Side-chain replacements in an antibody against molluscan LAMTOR5

A leucine ends the target sequence, offering an antibody both a greasy side chain and backbone groups for hydrogen bonding. It belongs to late endosomal/lysosomal adaptor and MAPK and MTOR activator 5 (LAMTOR5) from a mollusc, and the binder is an antibody Fv. Nothing here has been assayed: all structures and effects on binding are predictions.

Target sequence: MERQLEKHLEETCRVPGISGALCADNNGLCLAARGCKPELAGHVASIAQQASQLHPNASTTPVICIESEGGSVLIKSENDVTMAMFKTPL

Starting design: VH: EVQLVQSGAEVKKPGSSVKVSCKASGGNFRDYIISWVRQAPGQGLEWMGAILASDGTTNYAQKFQGRVTITADESTSTAYMELSSLRSEDTAVYYCARLRFAGFSLDYWGQGTLVTVSS VL: NFMLTQPHSVSESPGKTVTISCTRSSGDISDYLVQWYQQRPGSAPTTVIYEGYYRPSGVPDRFSGSIDSSSNSASLTISGLKTEDEADYYCQSKTGSRVNLVFGGGTKLTVL

The two are predicted to dock like this:
């Protein structure tokens, strides 16, 4: 299971500009990580939980985009798993 | 399997330019990021810059800014590095290598191209 | 900006273990992913460790990578040294917010 998830994350990181990816469970446990620190899983899960409270009546979970000088992070939760993708400008 | 094949050795005079080619095979060139690294005789590795083949976005090391131009031609699956205003200290082996964004590693390397700058 | 500092040379006997250090001058090395390259004379470099700990297919498990936050360094460890391991070894990391690669100065490994 987690070996297949790491392989999926590696394939995701082949998209140009994607420098890393991770998956976290609802408790902030890192399920898989590539190109980034697994310790970020707790932060990613917490951000997704708080962001969902801004749209409590939405039928779908929000996509969270955090933009900074050093790149961006896209975060989305589905099926009790939170995914984060890290982008770095060339 | 990914392969990077570079153009042959060159001898250049100071003040001239050199353009080294790097032909890729074994994958989808549009998705490649081609990095250029040089190595002077008896010296270490020095990163020069990189290009994203799909849109031509480049980033150059500060040391080479203004002298290096990196390009890519999708139709031939070939990247190029041109270094201008050559000096004797530019004598080096020039490598192309594919950059993986995940972890920022160079996973496939060309064979190297010796460029000799002499009067 | 920062530097990656490696010992100029190391030597050890066949069958023994050697560790090559790569010390980051500023910024926390644990915040970055470190690669290790092997370069035999006359050849292009090849990757032996990527993302701090992983070995590419075909690299023997006697090659391992580690991070030591207290010394702000990464290390390449080669156990069971063979004469074929005699090569130059380079660490590499990224700097800044864009993709800019920095190499260490290189370490010449001699297997006596």

Numbering runs sequentially along each chain rather than following an antibody scheme. Each mutant is made from the current lead, initially the starting design, and its replacements carry forward only if it takes the lead.

In which direction does heavy-chain Asn59Tyr push predicted binding? Downward. Asn59, in CDR-H2, rests against the target's last residue, Leu90. The mutant cannot be placed reliably on the target, so its contacts are unknown, but the much larger ring may not fit where the small amide sits.

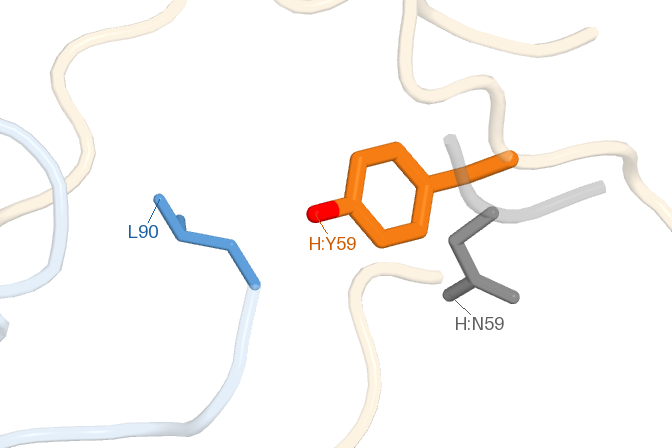
Heavy-chain Asn59Tyr beside target Leu90, with the old side chain gray, the new one orange and the target blue. Only one of the repeated predictions is pictured each time, with dashes for its possible hydrogen bonds; only those that persist from model to model count as bonds in the text.

Is heavy-chain Asp55Ser/Phe101Asn/Phe104Gly predicted to outperform the current lead? No, performance is on par. Position 55 in CDR-H2 has no lasting contact either way. In CDR-H3, Phe101 lies against target Gly17, Ile18, Ser19 and Leu90, and Phe104 against target Ser19 and Thr88. Gly104 gives up that packing, but Asn101 still touches Ile18 and hydrogen-bonds to the backbone of target Cys13. Heavy-chain Ala102 shifts from Cys13 to target Gly17 and Ser19 and pairs with the Ile18 backbone, while light-chain Glu51 loses its bond to target Gly35. The new hydrogen bonds may offset the losses.

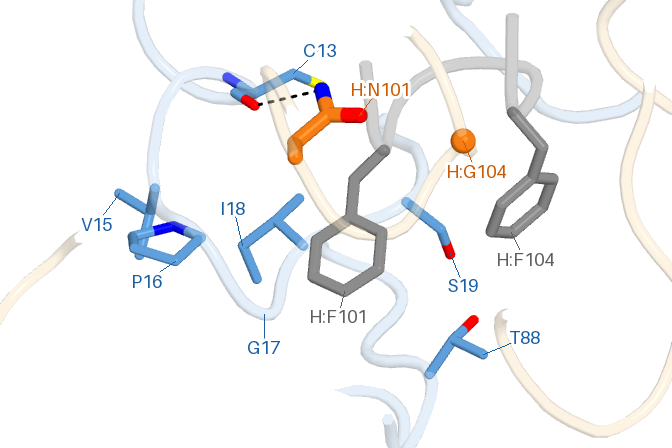
Heavy-chain Phe101Asn/Phe104Gly with target Cys13, Gly17, Ile18, Ser19 and Thr88.

Is heavy-chain Asn59Asp expected to bind less well than the current lead? Yes, less well. Aspartate is about the size of asparagine but would put a negative charge beside target Leu90. No dependable structure emerges, though this result and the tyrosine one together suggest that the position prefers something small and neutral.

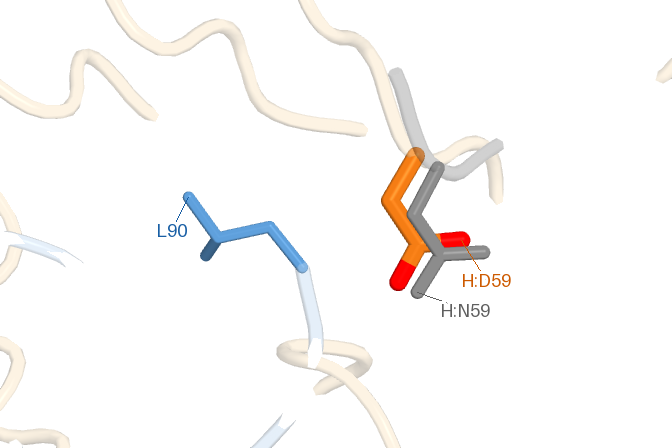
Heavy-chain Asn59Asp beside target Leu90.

Which way does heavy-chain Ile51Met/Phe101Gln/Phe104Thr push computed binding? Steeply downward. Ile51 in CDR-H2 only grazes target Leu90, whereas the phenylalanines cover the patch around target Ser19. The new contacts are uncertain. Losing the rings cannot be the whole explanation, since the asparagine and glycine combination is tolerated; what takes their place may matter, as may Met51.

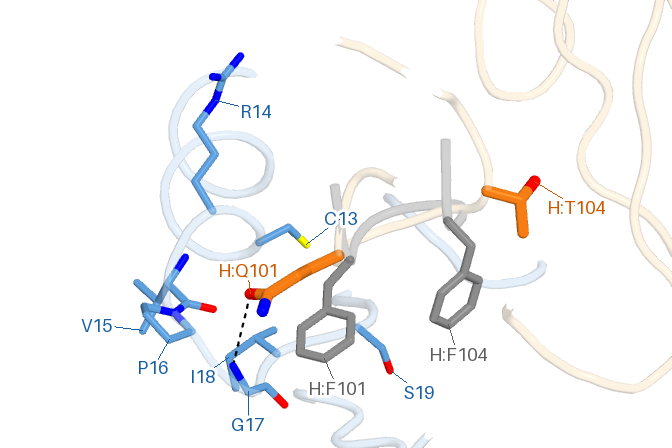
Heavy-chain Phe101Gln/Phe104Thr with the target stretch from Cys13 to Ser19.

Is it correct to say that heavy-chain Phe101Gly/Ala102Ile outperforms the current lead in modelled binding? No, it underperforms. Glycine removes the ring lying along target Gly17 to Ser19, and isoleucine adds a branched side chain where a methyl group meets target Cys13. Lost packing and crowding are both plausible, but there is no trustworthy complex to inspect.

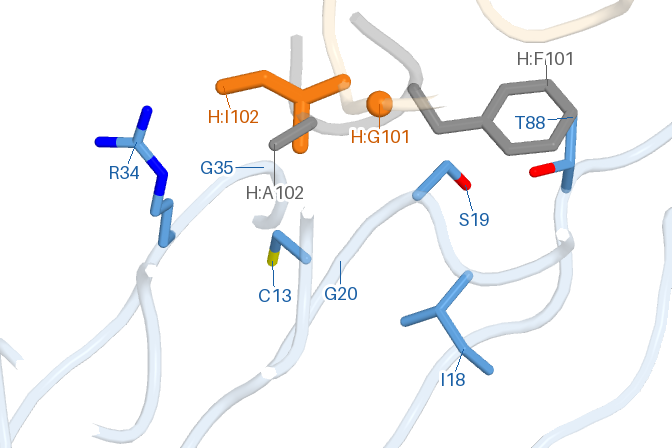
Heavy-chain Phe101Gly/Ala102Ile with target Cys13, Ile18, Ser19, Arg34 and Thr88.

Is heavy-chain Thr57Ile with light-chain Ser30Phe/Val99Ile predicted to bind less well than the current lead? Yes, less well. Thr57 in CDR-H2 and Val99 in CDR-L3 both touch target Leu90, and the Val99 backbone bonds to that of target Pro89. Ser30 in CDR-L1 brushes target Lys37. Every replacement adds bulk, which may crowd the interface, but the mutant's placement is unresolved and none can be singled out.

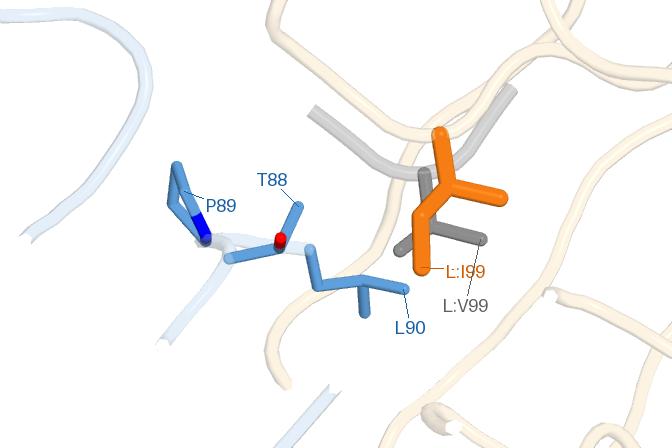
Light-chain Val99Ile with target Thr88, Pro89 and Leu90.

In which direction does light-chain Leu33Ile/Ser97Thr push predicted binding? Nowhere; it stays about level. In CDR-L1, Ile33 sits against target Gly35 as leucine does, and in CDR-L3, Thr97 keeps serine's contact with target Gly70. Similar chemistry with the same partners probably explains the tie.

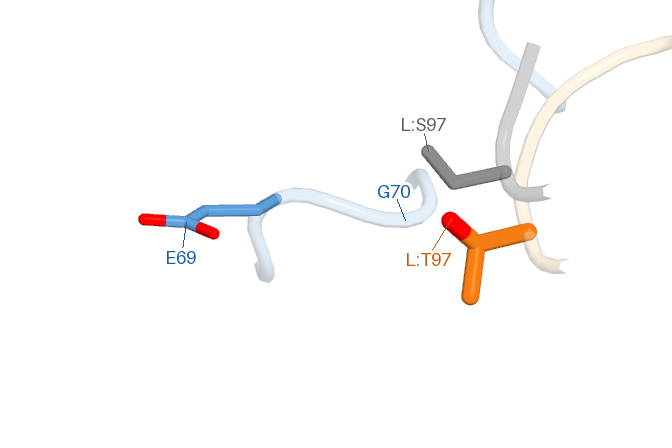
Light-chain Ser97Thr beside target Glu69 and Gly70.

Is heavy-chain Ala102Thr with light-chain Glu51His/Ser97His expected to outperform the current lead? No, it underperforms badly. Glu51 in CDR-L2 forms a salt bridge with target Arg34 and a hydrogen bond to the backbone of target Gly35. Histidine cannot supply that negative charge, and the other replacements add bulk near target Cys13 and Gly70. Any of these could contribute, and the new arrangement is too uncertain to decide among them.

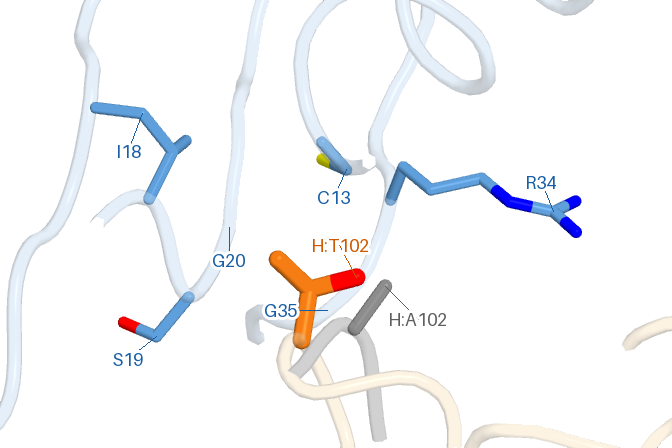
Heavy-chain Ala102Thr with target Cys13, Ile18, Ser19, Arg34 and Gly35.

Is heavy-chain Arg100Phe with light-chain Tyr54Arg predicted to bind less well than the current lead? No, better, and it takes the lead. Arg100 in CDR-H3 pairs with target Glu10 but lies near the like charge of target Arg34; Phe100 rests on Glu10 without that repulsion. In CDR-L2, Tyr54 has no stable partner, whereas Arg54 forms a salt bridge with target Glu6 and bonds to the backbone of target Ala33, although it too approaches Arg34. Either replacement, or both, could account for the gain.

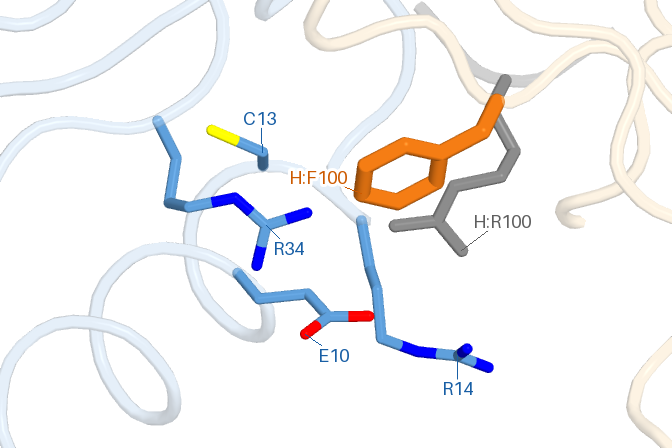
Heavy-chain Arg100Phe with target Glu10, Cys13, Arg14 and Arg34.

Which way does heavy-chain Thr57Tyr with light-chain Arg54Asn push modelled binding? Sharply downward. Asparagine lacks the charge and reach that let Arg54 pair with target Glu6, and tyrosine puts a large ring where threonine meets target Leu90. Both are plausible costs, though no reliable structure confirms either.

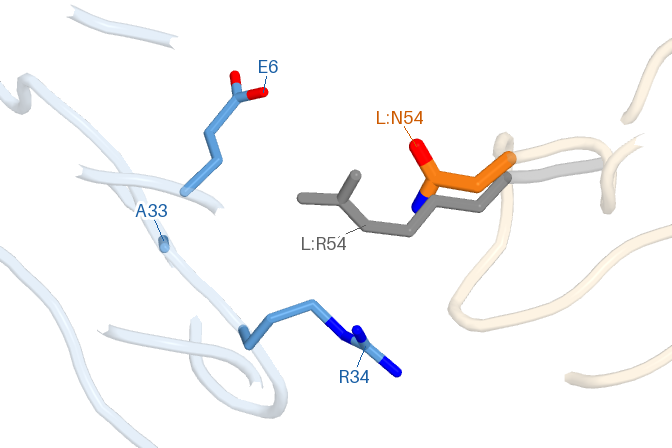
Light-chain Arg54Asn with target Glu6, Ala33 and Arg34.

Is it correct to say that heavy-chain Asp31Asn outperforms the current lead in predicted binding? No, the two are on par. This CDR-H1 residue skims target Arg14 as aspartate and target Pro16 as asparagine. Its charge seems to matter little at the rim of the site.

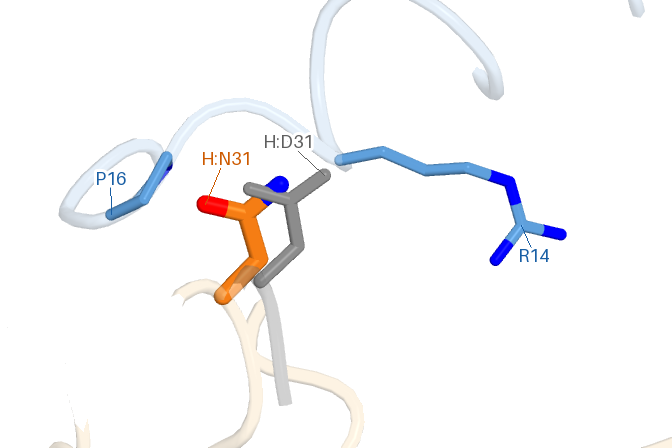
Heavy-chain Asp31Asn with target Arg14 and Pro16.

Is heavy-chain Ser105Thr expected to bind less well than the current lead? No, about as well. Neither side chain at this CDR-H3 position holds on to the target. Elsewhere, light-chain Leu33 picks up target Cys36 and heavy-chain Phe100 eases off target Glu10, with no evident net effect.

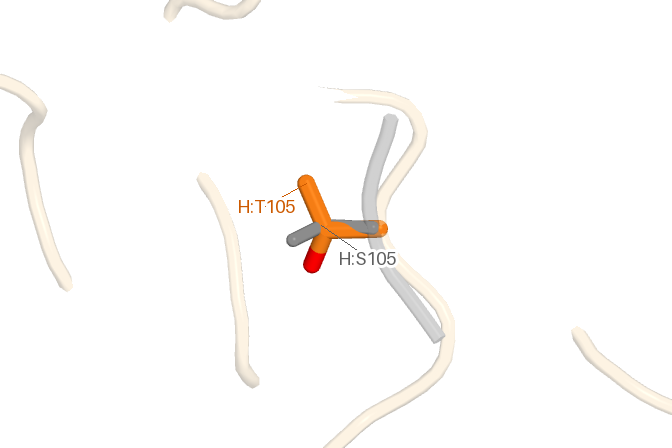
Heavy-chain Ser105Thr, with no target residue near enough to draw.

In which direction does heavy-chain Gly103Leu with light-chain Leu33Ile push computed binding? Far downward. Gly103 in CDR-H3 makes a backbone-to-backbone hydrogen bond with Ser19 on a target strand, and Leu33 lies against target Gly35. The mutant has no well-defined placement. Because Leu33Ile is tolerated in an earlier mutant, suspicion falls on Leu103, whose side chain may keep the backbones apart.

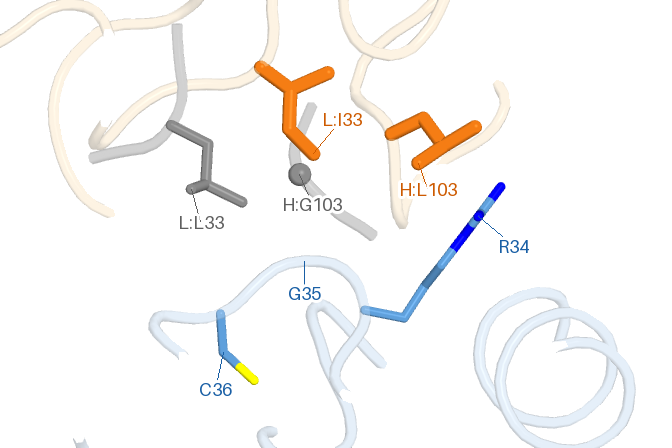
Heavy-chain Gly103Leu and light-chain Leu33Ile with target Arg34, Gly35 and Cys36.

Is heavy-chain Thr57Ala/Ala102Ile predicted to outperform the current lead? No, it underperforms. Shortening Thr57 leaves only a glancing contact with target Leu90, and heavy-chain Phe101 stops packing against that leucine too. Ile102 keeps alanine's contact with target Cys13 and also reaches target Glu10 and Arg34. Loosening around Leu90 may be the cost, or a greasy group may sit poorly against charged neighbors.

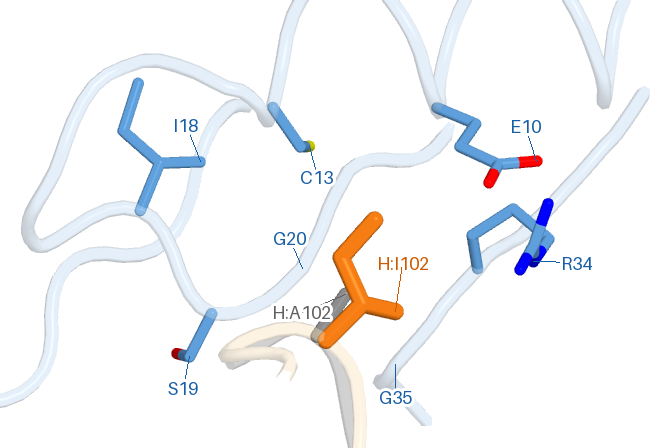
Heavy-chain Ala102Ile with target Glu10, Cys13, Ile18, Ser19 and Arg34.

Is light-chain Asp31Glu expected to bind less well than the current lead? No, better, and it becomes the lead. Asp31 in CDR-L1 forms a salt bridge with target Lys37, which the longer glutamate hardly touches. Light-chain Leu33 gains target Cys36 and heavy-chain Phe100 eases off target Glu10, but the same shifts accompany heavy-chain Ser105Thr without benefit. The contacts do not explain this gain.

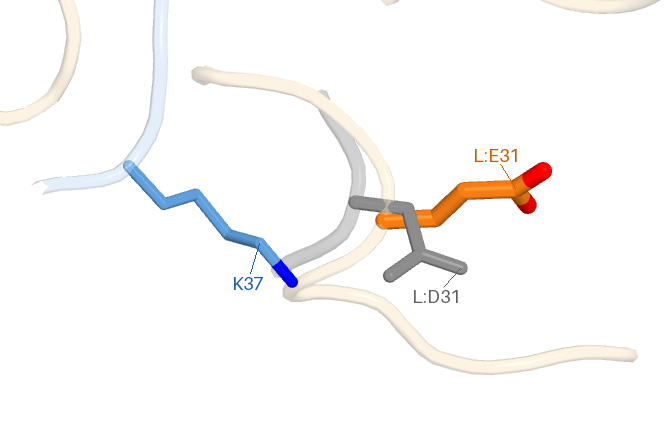
Light-chain Asp31Glu beside target Lys37.

Which way does heavy-chain Ala50Gly with light-chain Ser97Arg/Val99Tyr push predicted binding? Upward, and all three replacements carry forward. In the current lead, Ser97 only brushes target Glu69, Gly70, Thr88 and Pro89, whereas the long, positive Arg97 lies against Glu69 and forms a salt bridge with it. Tyr99 keeps valine's contact with target Leu90. Position 50 in CDR-H2 loses its faint touch on that leucine, and heavy-chain Thr57 and Asn59 stop packing there. The salt bridge is an appealing explanation, but it is not tested alone.

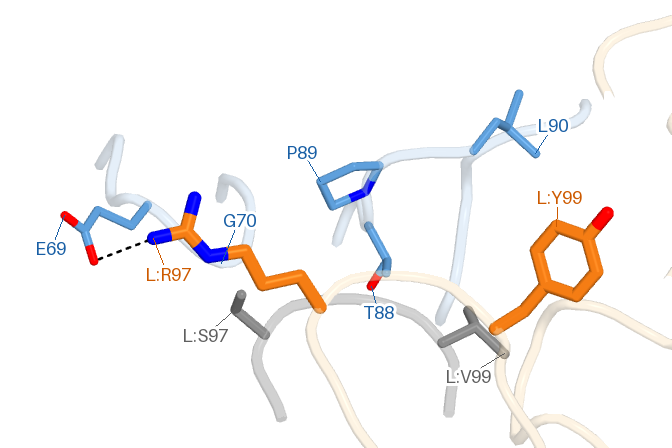
Light-chain Ser97Arg/Val99Tyr with target Glu69, Gly70, Thr88, Pro89 and Leu90.

Is it correct to say that heavy-chain Phe101Leu with light-chain Arg54Lys/Arg97Tyr outperforms the current lead in modelled binding? No, it falls far short. Leucine offers less surface than the ring spanning target Gly17 to Ser19, Thr88 and Leu90. Lysine keeps the charge but may not engage target Glu6 and Ala33 as arginine does, and tyrosine cannot form a salt bridge with target Glu69. With no dependable structure, their shares of the loss are unknown.

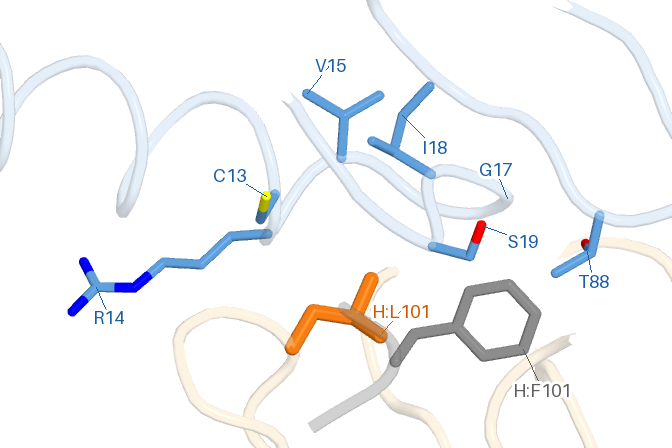
Heavy-chain Phe101Leu with target Cys13, Gly17, Ile18, Ser19 and Thr88.

Is heavy-chain Phe100Gln/Ala102Ile with light-chain Leu33Tyr predicted to bind less well than the current lead? Yes, much less well. Phe100 by now only skims target Glu10, Cys13, Arg14 and Arg34, while Ala102 sits against target Cys13 and Leu33 against target Gly35 and Cys36. Larger side chains at those close contacts may force the partners apart, although the mutant's own contacts cannot be established.

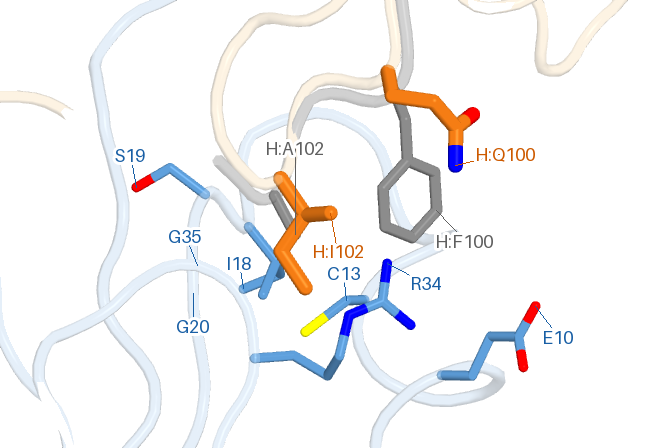
Heavy-chain Phe100Gln/Ala102Ile with target Glu10, Cys13, Ile18, Ser19 and Arg34.

The best design overall carries heavy-chain Ala50Gly/Arg100Phe and light-chain Asp31Glu/Tyr54Arg/Ser97Arg/Val99Tyr. It is predicted to bind far better than the starting design, and its interface is modelled with confidence.

Final design: VH: EVQLVQSGAEVKKPGSSVKVSCKASGGNFRDYIISWVRQAPGQGLEWMGGILASDGTTNYAQKFQGRVTITADESTSTAYMELSSLRSEDTAVYYCARLFFAGFSLDYWGQGTLVTVSS VL: NFMLTQPHSVSESPGKTVTISCTRSSGDISEYLVQWYQQRPGSAPTTVIYEGYRRPSGVPDRFSGSIDSSSNSASLTISGLKTEDEADYYCQSKTGRRYNLVFGGGTKLTVL

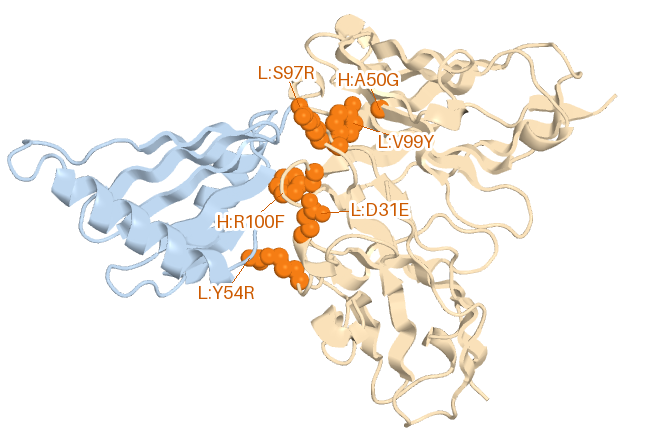
The whole final complex, with the target pale blue, the binder pale orange and side chains that differ from the start as orange spheres.

The predictions favor a CDR-H3 that lies close along target Cys13 to Ser19, with heavy-chain Phe101 and Phe104 supplying broad surfaces, a small Ala102 against Cys13, and Gly103 pairing with the Ser19 backbone. The rings are not indispensable, since one mutant with new hydrogen bonds roughly matches them. Nonpolar packing continues with heavy-chain Leu52 on target Pro16, and with light-chain Leu33 on target Gly35 and Cys36 and light-chain Tyr53 on target Pro38. Light-chain Arg98 and Tyr99 hold target Leu90.

Around this core, the favored designs match the target's charges: light-chain Glu51, Arg54 and Arg97 pair with target Arg34, Glu6 and Glu69, respectively. They also carry an uncharged ring at heavy-chain position 100 and glutamate at light-chain position 31, the only gain traced to a single replacement.

The predictions argue against tyrosine or aspartate at heavy-chain position 59. On the weaker evidence of combined replacements, they also argue against enlarging heavy-chain Ala102 or Gly103, replacing heavy-chain Thr57, or giving up the light-chain charges at positions 51, 54 and 97.